A minibinder for Neurospora crassa eukaryotic translation initiation factor 3 subunit K

Target sequence: MNGEDPQERPDFIRAIINGLERYNPEAAGTLEAYLTQQCEEKFCDCNANRALLKLYQLNPDRIKDEVITNILVKAMTQFPSPQFDLALHLLSPSQSNPGPNSSSELTEAVSKLRALNAQLEGAEYARFWATLDSDDLYADLTTDIAGFEDMIRVRIAQLVGQSYREIQFPVLESWLGLNNSEATTQFITETCGWKVEGDVVQIPKNADNEARKAEIREDVNVDMFARVIKRSWEESA

Starting binder, 63 residues: SDKALLNSVAAKLFAKSYAGGTPEERRQRRAEFRAELEEIIEENGIEDEELIESLLRYFSADQ

Predicted complex (target, then binder):
């Protein structure tokens, strides 16, 4: 997993989230600026963003709704990592659910983002793209996140590459949300490095799609088990 | 300490660089605040090259 713990978090951000400044309301401005940088420069620091949500819990007067929705959208790009649910659980009930003390705009936005995220987690990728296109609110919610669709496409491709040696071109085209066979072929060959042979896409052997086959000898290999656990716990810190 | 001073100043300048504007305007403000950060480093005689390099990277217009 990556994006949750970027390779080089700024030291002034590390000082905030690992020290007493994480309780200082004035740190919210710095963490908000850092979120904007993440959105513009196509990386994600989920731990820093959750630190900002925790500051909002302690300082409700500093809450900015657009920051909350941008954090949720950034976390969604990290699927199948549970980053979206981790962020969601730091919201108050009035931010997540309609009610007398709830903003209808924020709760509607959160509800729509939950629907998108559920479709990604359920591998309903064609449905995800249809839902994303179905309402102008989705465009508004994702407008600040540079490369949002492409980040989702790369994540889908990574998961497909972990599970398949070959896949039908029309199926993959629908999962990538590209309604153009030239664009789909370009993404498959140039971004993924896979081959298109007729209407079948050939995916090279790799550690993930080979390990299931090569390691089936009646026993789970200790190194394979350790790698699976490490992947499950390689979250942004 | 030098590290605590630089982190405090860098955090404030970073936040100010994102106070409104377009992404291009913010990149330009980061570059301007890079110069300010460099002056503070020089005035305080800070010589921790690894810290300096890591901080100045986040004020680059190159990204």
């Amino acid at each position: 997993m990556n994006g949750e713990d970027p390779q080089e978090r700024p030291d002034f951000i590390r000082a905030i989230i690992n020290g007493l400044e994480r309780y200082n309301p004035e740190a919210a401005g710095t963490l908000e600026a850092y979120l904007t940088q993440q959105c513009e420069e196509k990386f994600c620091d989920c731990n820093a963003n959750r630190a900002l949500l925790k500051l909002y819990q302690l300082n409700p007067d500093r809450i900015k709704d657009e920051v909350i929705t941008n954090i949720l959208v950034k976390a969604m790009t990290q699927f199948p990592s549970p980053q979206f649910d981790l962020a969601l659980h730091l919201l108050s009930p009035s931010q997540s659910n309609p009610g007398p003390n709830s903003s209808s705009e924020l709760t509607e936005a959160v509800s729509k983002l939950r629907a998108l995220n559920a479709q990604l987690e359920g591998a309903e990728y064609a449905r995800f793209w249809a839902t994303l296109d179905s309402d102008d609110l989705y465009a508004d919610l994702t407008t600040d996140i540079a490369g949002f669709e492409d980040m989702i496409r790369v994540r889908i491709a990574q998961l497909v590459g972990q599970s398949y040696r070959e896949i039908q071109f029309p199926v993959l085209e629908s999962w990538l949300g590209l309604n153009n066979s030239e664009a789909t072929t370009q993404f498959i060959t140039e971004t993924c490095g896979w081959k298109v042979e007729g209407d079948v896409v050939q995916i090279p052997k790799n550690a993930d799609n080979e390990a299931r086959k090569a390691e089936i000898r009646e026993d789970v290999n200790v190194d394979m088990f350790a790698r699976v656990i490490k992947r499950s716990w390689e979250e942004s810190a | 300490s030098d590290k605590a001073l630089l982190n405090s100043v860098a955090a404030k300048l970073f936040a100010k660089s994102y106070a409104g504007g377009t992404p291009e305007e913010r990149r330009q403000r980061r570059a301007e605040f890079r110069a300010e950060l460099e002056e503070i480093i020089e005035e305080n005689g800070i010589e921790d090259e690894e810290l300096i390099e890591s901080l100045l990277r986040y004020f680059s217009a190159d990204q």

The site is a largely helical surface of subunit K, where target P10, F12, A33 and Y34 offer nonpolar packing among the polar target residues E8, D11, T30, Q37 and E40. Below, target residues are labelled as such, and all others belong to the three-helix binder. Every structure and binding outcome here is a computed prediction, not a measurement. Each trial is compared with the current lead, initially the starting binder.

F14 in helix 1 rests against target F12, A33, Y34 and Q37, L55 in helix 3 touches target F12, and loop residue T22 has no regular partner. Does the F14->K/T22->S/L55->Y variant bind more tightly? No, predicted binding is far weaker, with no reliable placement on the target. Putting a charge into a nonpolar patch may be responsible, though it is not tested alone.

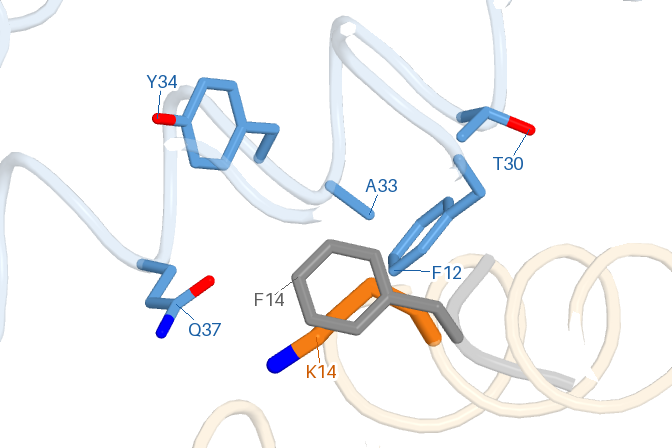
F14->K beside target F12, T30, A33, Y34 and Q37, with the old side chain gray, the new one orange and the target blue. The close-ups each come from a single predicted structure, whose polar contacts are dashed; only those that persist from model to model count as bonds in the text.

In helix 1, N7 hydrogen-bonds to target D11 and the target F12 backbone, while Y18 covers target A33, T36 and Q37. E42 in helix 2 makes no lasting contact. Is N7->Q/Y18->I/E42->R an improvement or a regression? A large predicted regression, leaving the binder's position uncertain. Glutamine may be too long for asparagine's bonds, and isoleucine lacks tyrosine's broad face.

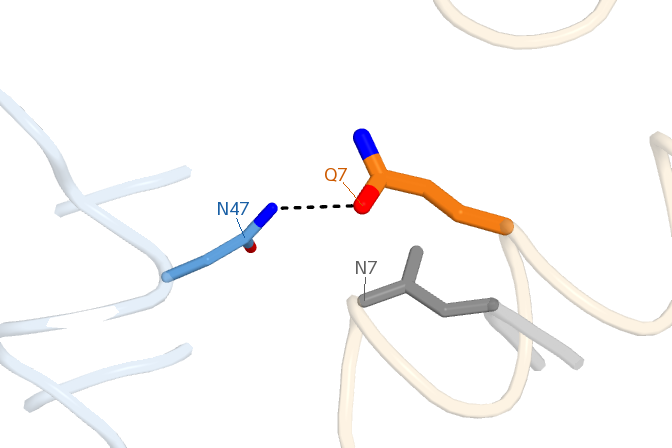
N7->Q with target N47, the old binder laid onto the new pose.

Y58 in helix 3 touches target P10 and F12 and hydrogen-bonds to the target E8 backbone. Is Y58->L a help, a hindrance, or neither? A predicted help, making this the current lead. Leucine keeps the packing but loses the hydrogen bond, and the bonds from N7 to target F12 and A11 to target T30 also vanish. These contacts do not explain the gain.

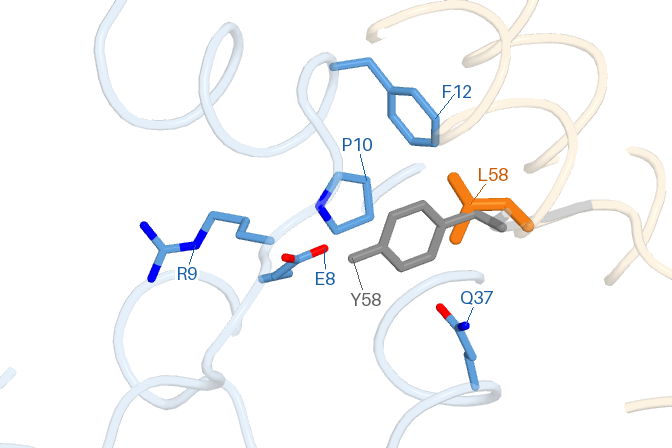
Y58->L with target E8, R9, P10, F12 and Q37.

In helix 2, P23 grazes target E40 and I41 has no steady partner, while L58 lies against target P10 and F12. What does P23->K/I41->V/L58->H do to the interaction? It tightens it in the model, and all three mutations carry forward. K23 packs against target E40. H58 touches target P10 and hydrogen-bonds to target Q37 and the target E8 backbone, and the N7 and A11 bonds return. A small polar ring may suit this mixed surface, but its share of the gain is unknown.

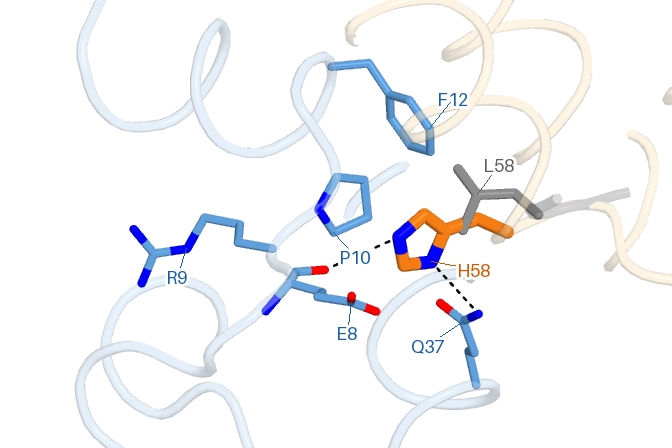
L58->H with target E8, R9, P10, F12 and Q37.

R57 in helix 3 forms a salt bridge with target E8. After R57->N, does binding go down? No, it is predicted to stay level, and the current lead stands. Asparagine makes no persistent contact, suggesting that the bridge contributes little.

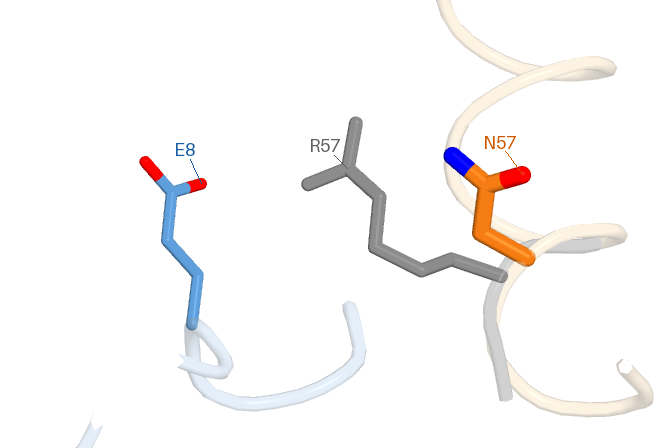
R57->N with target E8.

N7 bonds to target D11 and F12, Y18 covers target A33, T36 and Q37, and R57 pairs with target E8. Does N7->Y/Y18->L/R57->N bind more tightly than the current lead? No, modelled binding is far weaker, and no dependable pose emerges. Since R57->N alone is neutral, the helix 1 mutations are the likelier cause.

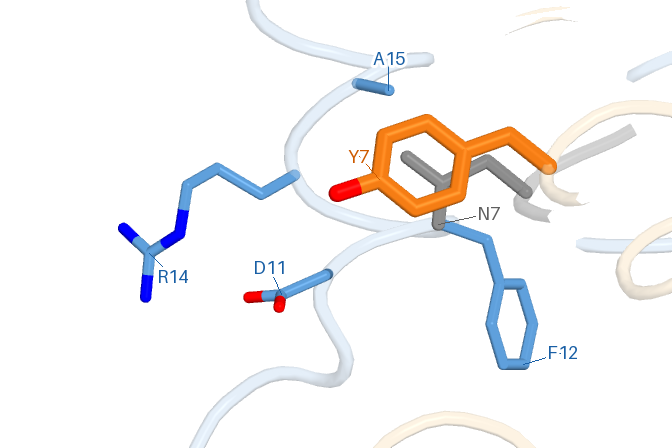
N7->Y with target D11, F12, R14 and A15.

A15 in helix 1 brushes target G29, T30 and A33, R30 in helix 2 just reaches target E40, and L55 meets target F12. Is A15->F/R30->K/L55->I an improvement or a regression? A predicted regression. F15 packs against target G29, K30 pairs with target E41, and I55 touches target D11 and F12, while R57 loses its bridge. The added contacts do not explain the decline, though phenylalanine may be too bulky so near the target helix.

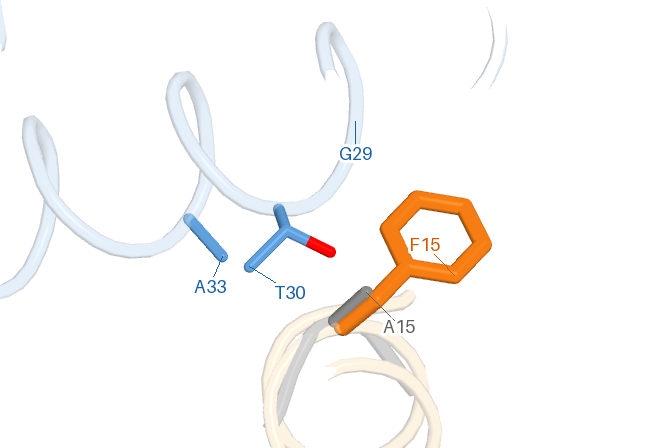
A15->F with target G29, T30 and A33.

A10 in helix 1 sits against target F12. Does A10->F help or hinder? Neither, by prediction, so it is not kept. The ring touches the same residue and Q63 gains a hydrogen bond to target E41, so extra bulk seems tolerated but unrewarded.

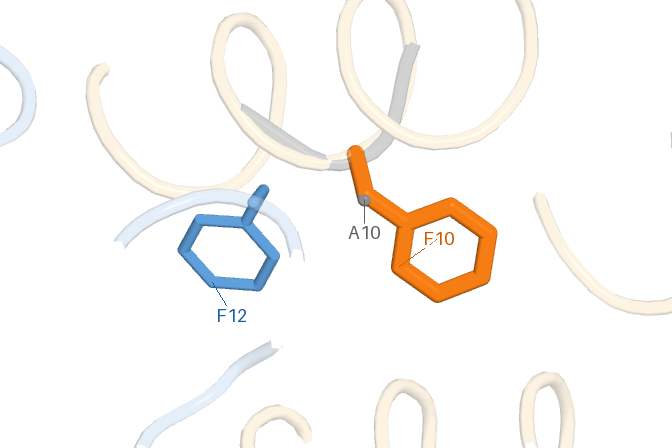
A10->F with target F12.

A10 touches target F12, A15 skims target G29, T30 and A33, and R26 in helix 2 forms a salt bridge with target E40. What does A10->L/A15->H/R26->K do to the interaction? It greatly loosens it in the model, leaving no trustworthy pose. Because position 10 accepts phenylalanine, crowding at 15 or lysine's shorter reach at 26 seems more suspect.

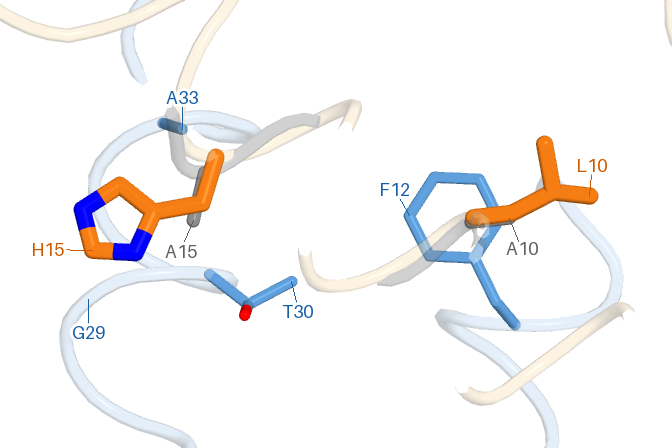
A15->H and A10->L with target F12, G29, T30 and A33.

K3 in helix 1 pairs with target D11 near the like-charged target R14. L55 contacts target F12, and loop residue A61 has no regular partner. After K3->R/L55->T/A61->P, does binding fall? No, predicted binding rises, and this becomes the current lead. R3 and T55 keep their predecessors' partners and P61 gains none, so the contacts leave the improvement unexplained.

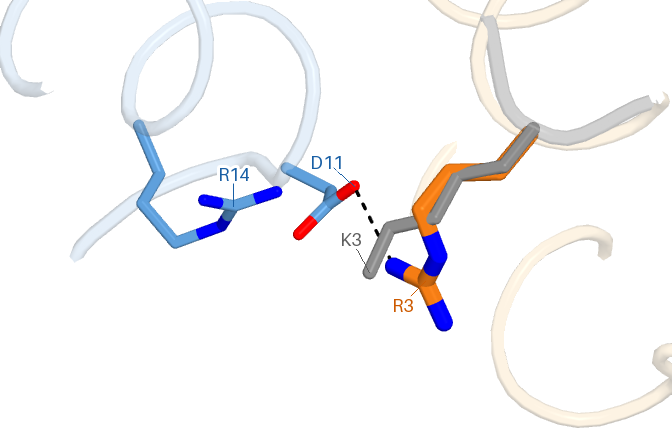
K3->R with target D11 and R14.

F14 lies against target F12, A33, Y34 and Q37, and Y18 against target A33, T36 and Q37. H58 touches target P10 and bonds to target Q37. Does F14->Y/Y18->I/H58->Y bind more tightly? No, computed binding is weaker. Y14 adds a hydrogen bond to target Q37 and Y58 bonds to target Q7, E8 and Q37, but I18 trades target Q37 for target E32, and A11 leaves target F12. Lost packing may outweigh the new bonds.

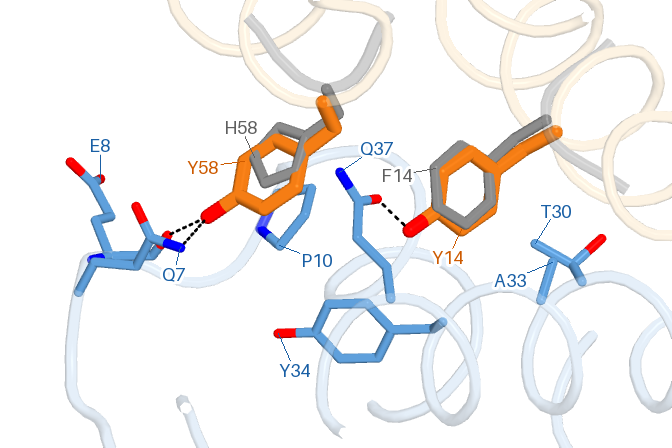
H58->Y and F14->Y with target Q7, E8, P10, T30, A33, Y34 and Q37.

N7 bonds to target D11 and F12, A15 now rests on target T30, and H58 meets target P10 and Q37. Is N7->M/A15->Y/H58->Q an improvement or a regression? A large regression in predicted binding. Y15 touches target G29 and T30, and Q58 still bonds to target Q37. However, M7 packs without hydrogen bonds, R3 loses its salt bridge and T55 leaves target F12. The loss of polar pairing around target D11 plausibly contributes.

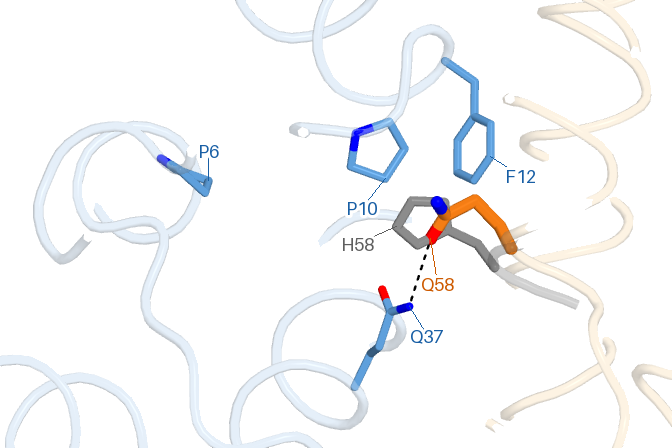
H58->Q with target P6, P10, F12 and Q37.

The rings of F14, Y18 and H58 all meet target Q37, and between them cover target P10, F12, A33, Y34 and T36. Is F14->Q/Y18->L/H58->F a help or a hindrance? A severe predicted hindrance. Q14 and L18 lose target Q37, and F58 packs against target F12 and Q37 without a hydrogen bond. Less aromatic cover from helix 1 and the missing bond may both matter.

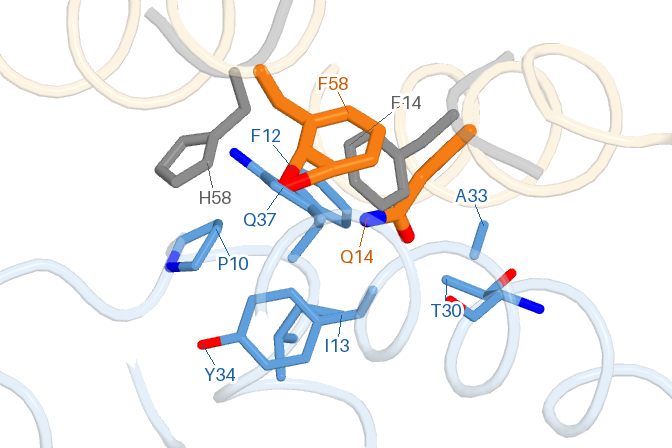
F14->Q and H58->F with target P10, F12, I13, T30, A33, Y34 and Q37.

In the current lead, R57 has no stable target contact. What does R57->K do to the interaction? Nothing notable in the model, so arginine stays. Lysine forms a salt bridge with target E8, again suggesting that this pairing is worth little.

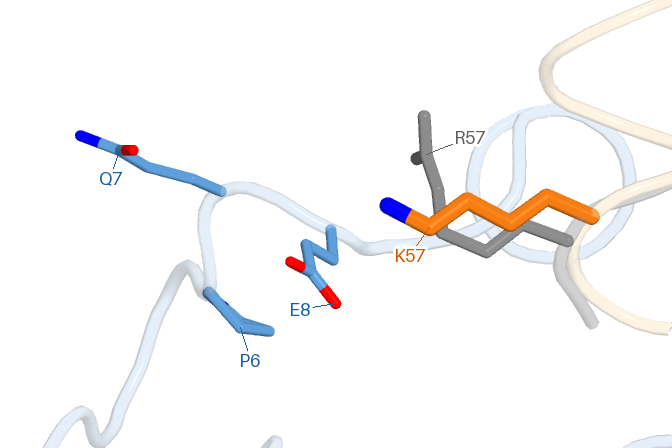
R57->K with target P6, Q7 and E8.

E32 in helix 2 has no lasting target partner. After E32->R, does binding drop? No, it is expected to stay level, and the current lead is unchanged. Some packing shifts elsewhere, but R32 also finds no partner, probably explaining why the charge reversal is tolerated.

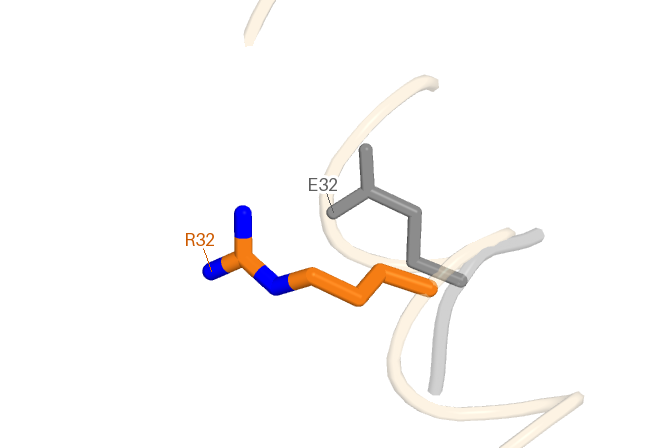
E32->R, with no target residue close enough to draw.

N7 bonds to target D11 and F12, K23 leans on target E40, and H58 touches target P10 and bonds to target Q37. Does N7->Y/K23->A/H58->Y bind more tightly? No, predicted binding is far weaker. Y7 packs against target D11, F12 and A15, and Y58 against target P10 and F12, neither making hydrogen bonds. A23 scarcely reaches target E40, and R3 loses its bridge. Bulk appears a poor substitute for these polar contacts.

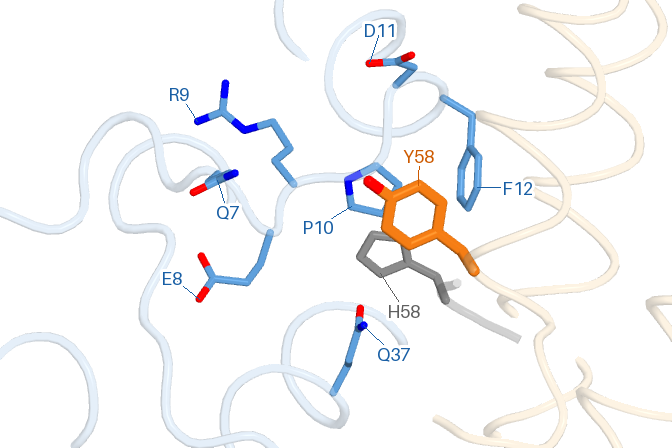
H58->Y with target Q7, E8, R9, P10, D11, F12 and Q37.

The best design overall carries K3->R/P23->K/I41->V/L55->T/Y58->H/A61->P. It has a confidently modelled interface and is predicted to bind far better than the start.

Final sequence: SDRALLNSVAAKLFAKSYAGGTKEERRQRRAEFRAELEEIVEENGIEDEELIESTLRHFSPDQ

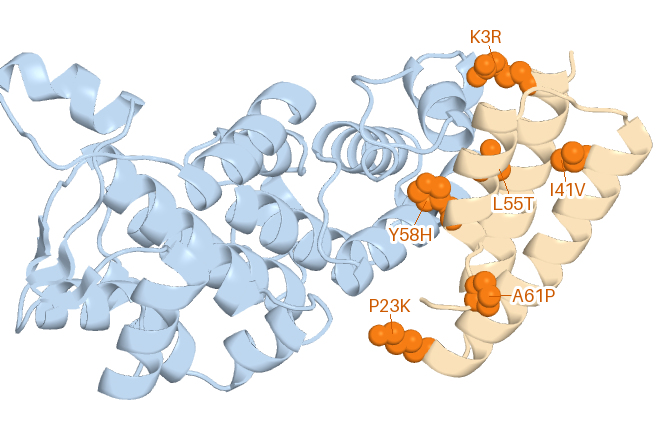
The whole final complex, with the target pale blue, the binder pale orange and side chains that differ from the start as orange spheres.

The predictions favor a binder that surrounds target F12 and lays aromatic F14 and Y18 along the helix bearing target A33 and Q37. They favor a short hydrogen-bonding asparagine at 7 and a positive residue at 3 beside target D11, a small residue at 15, and K23 and R26 facing target E40. At 58, leucine outperforms the original tyrosine, and the best design uses histidine, which both packs and hydrogen-bonds, with compact threonine nearby at 55.

The predictions disfavor variants that replace N7, F14 or Y18 or enlarge A15, although each of these lessons rests on combined mutations. Enlarging A10, reversing the charge at 32 or pairing position 57 with target E8 brings no computed benefit.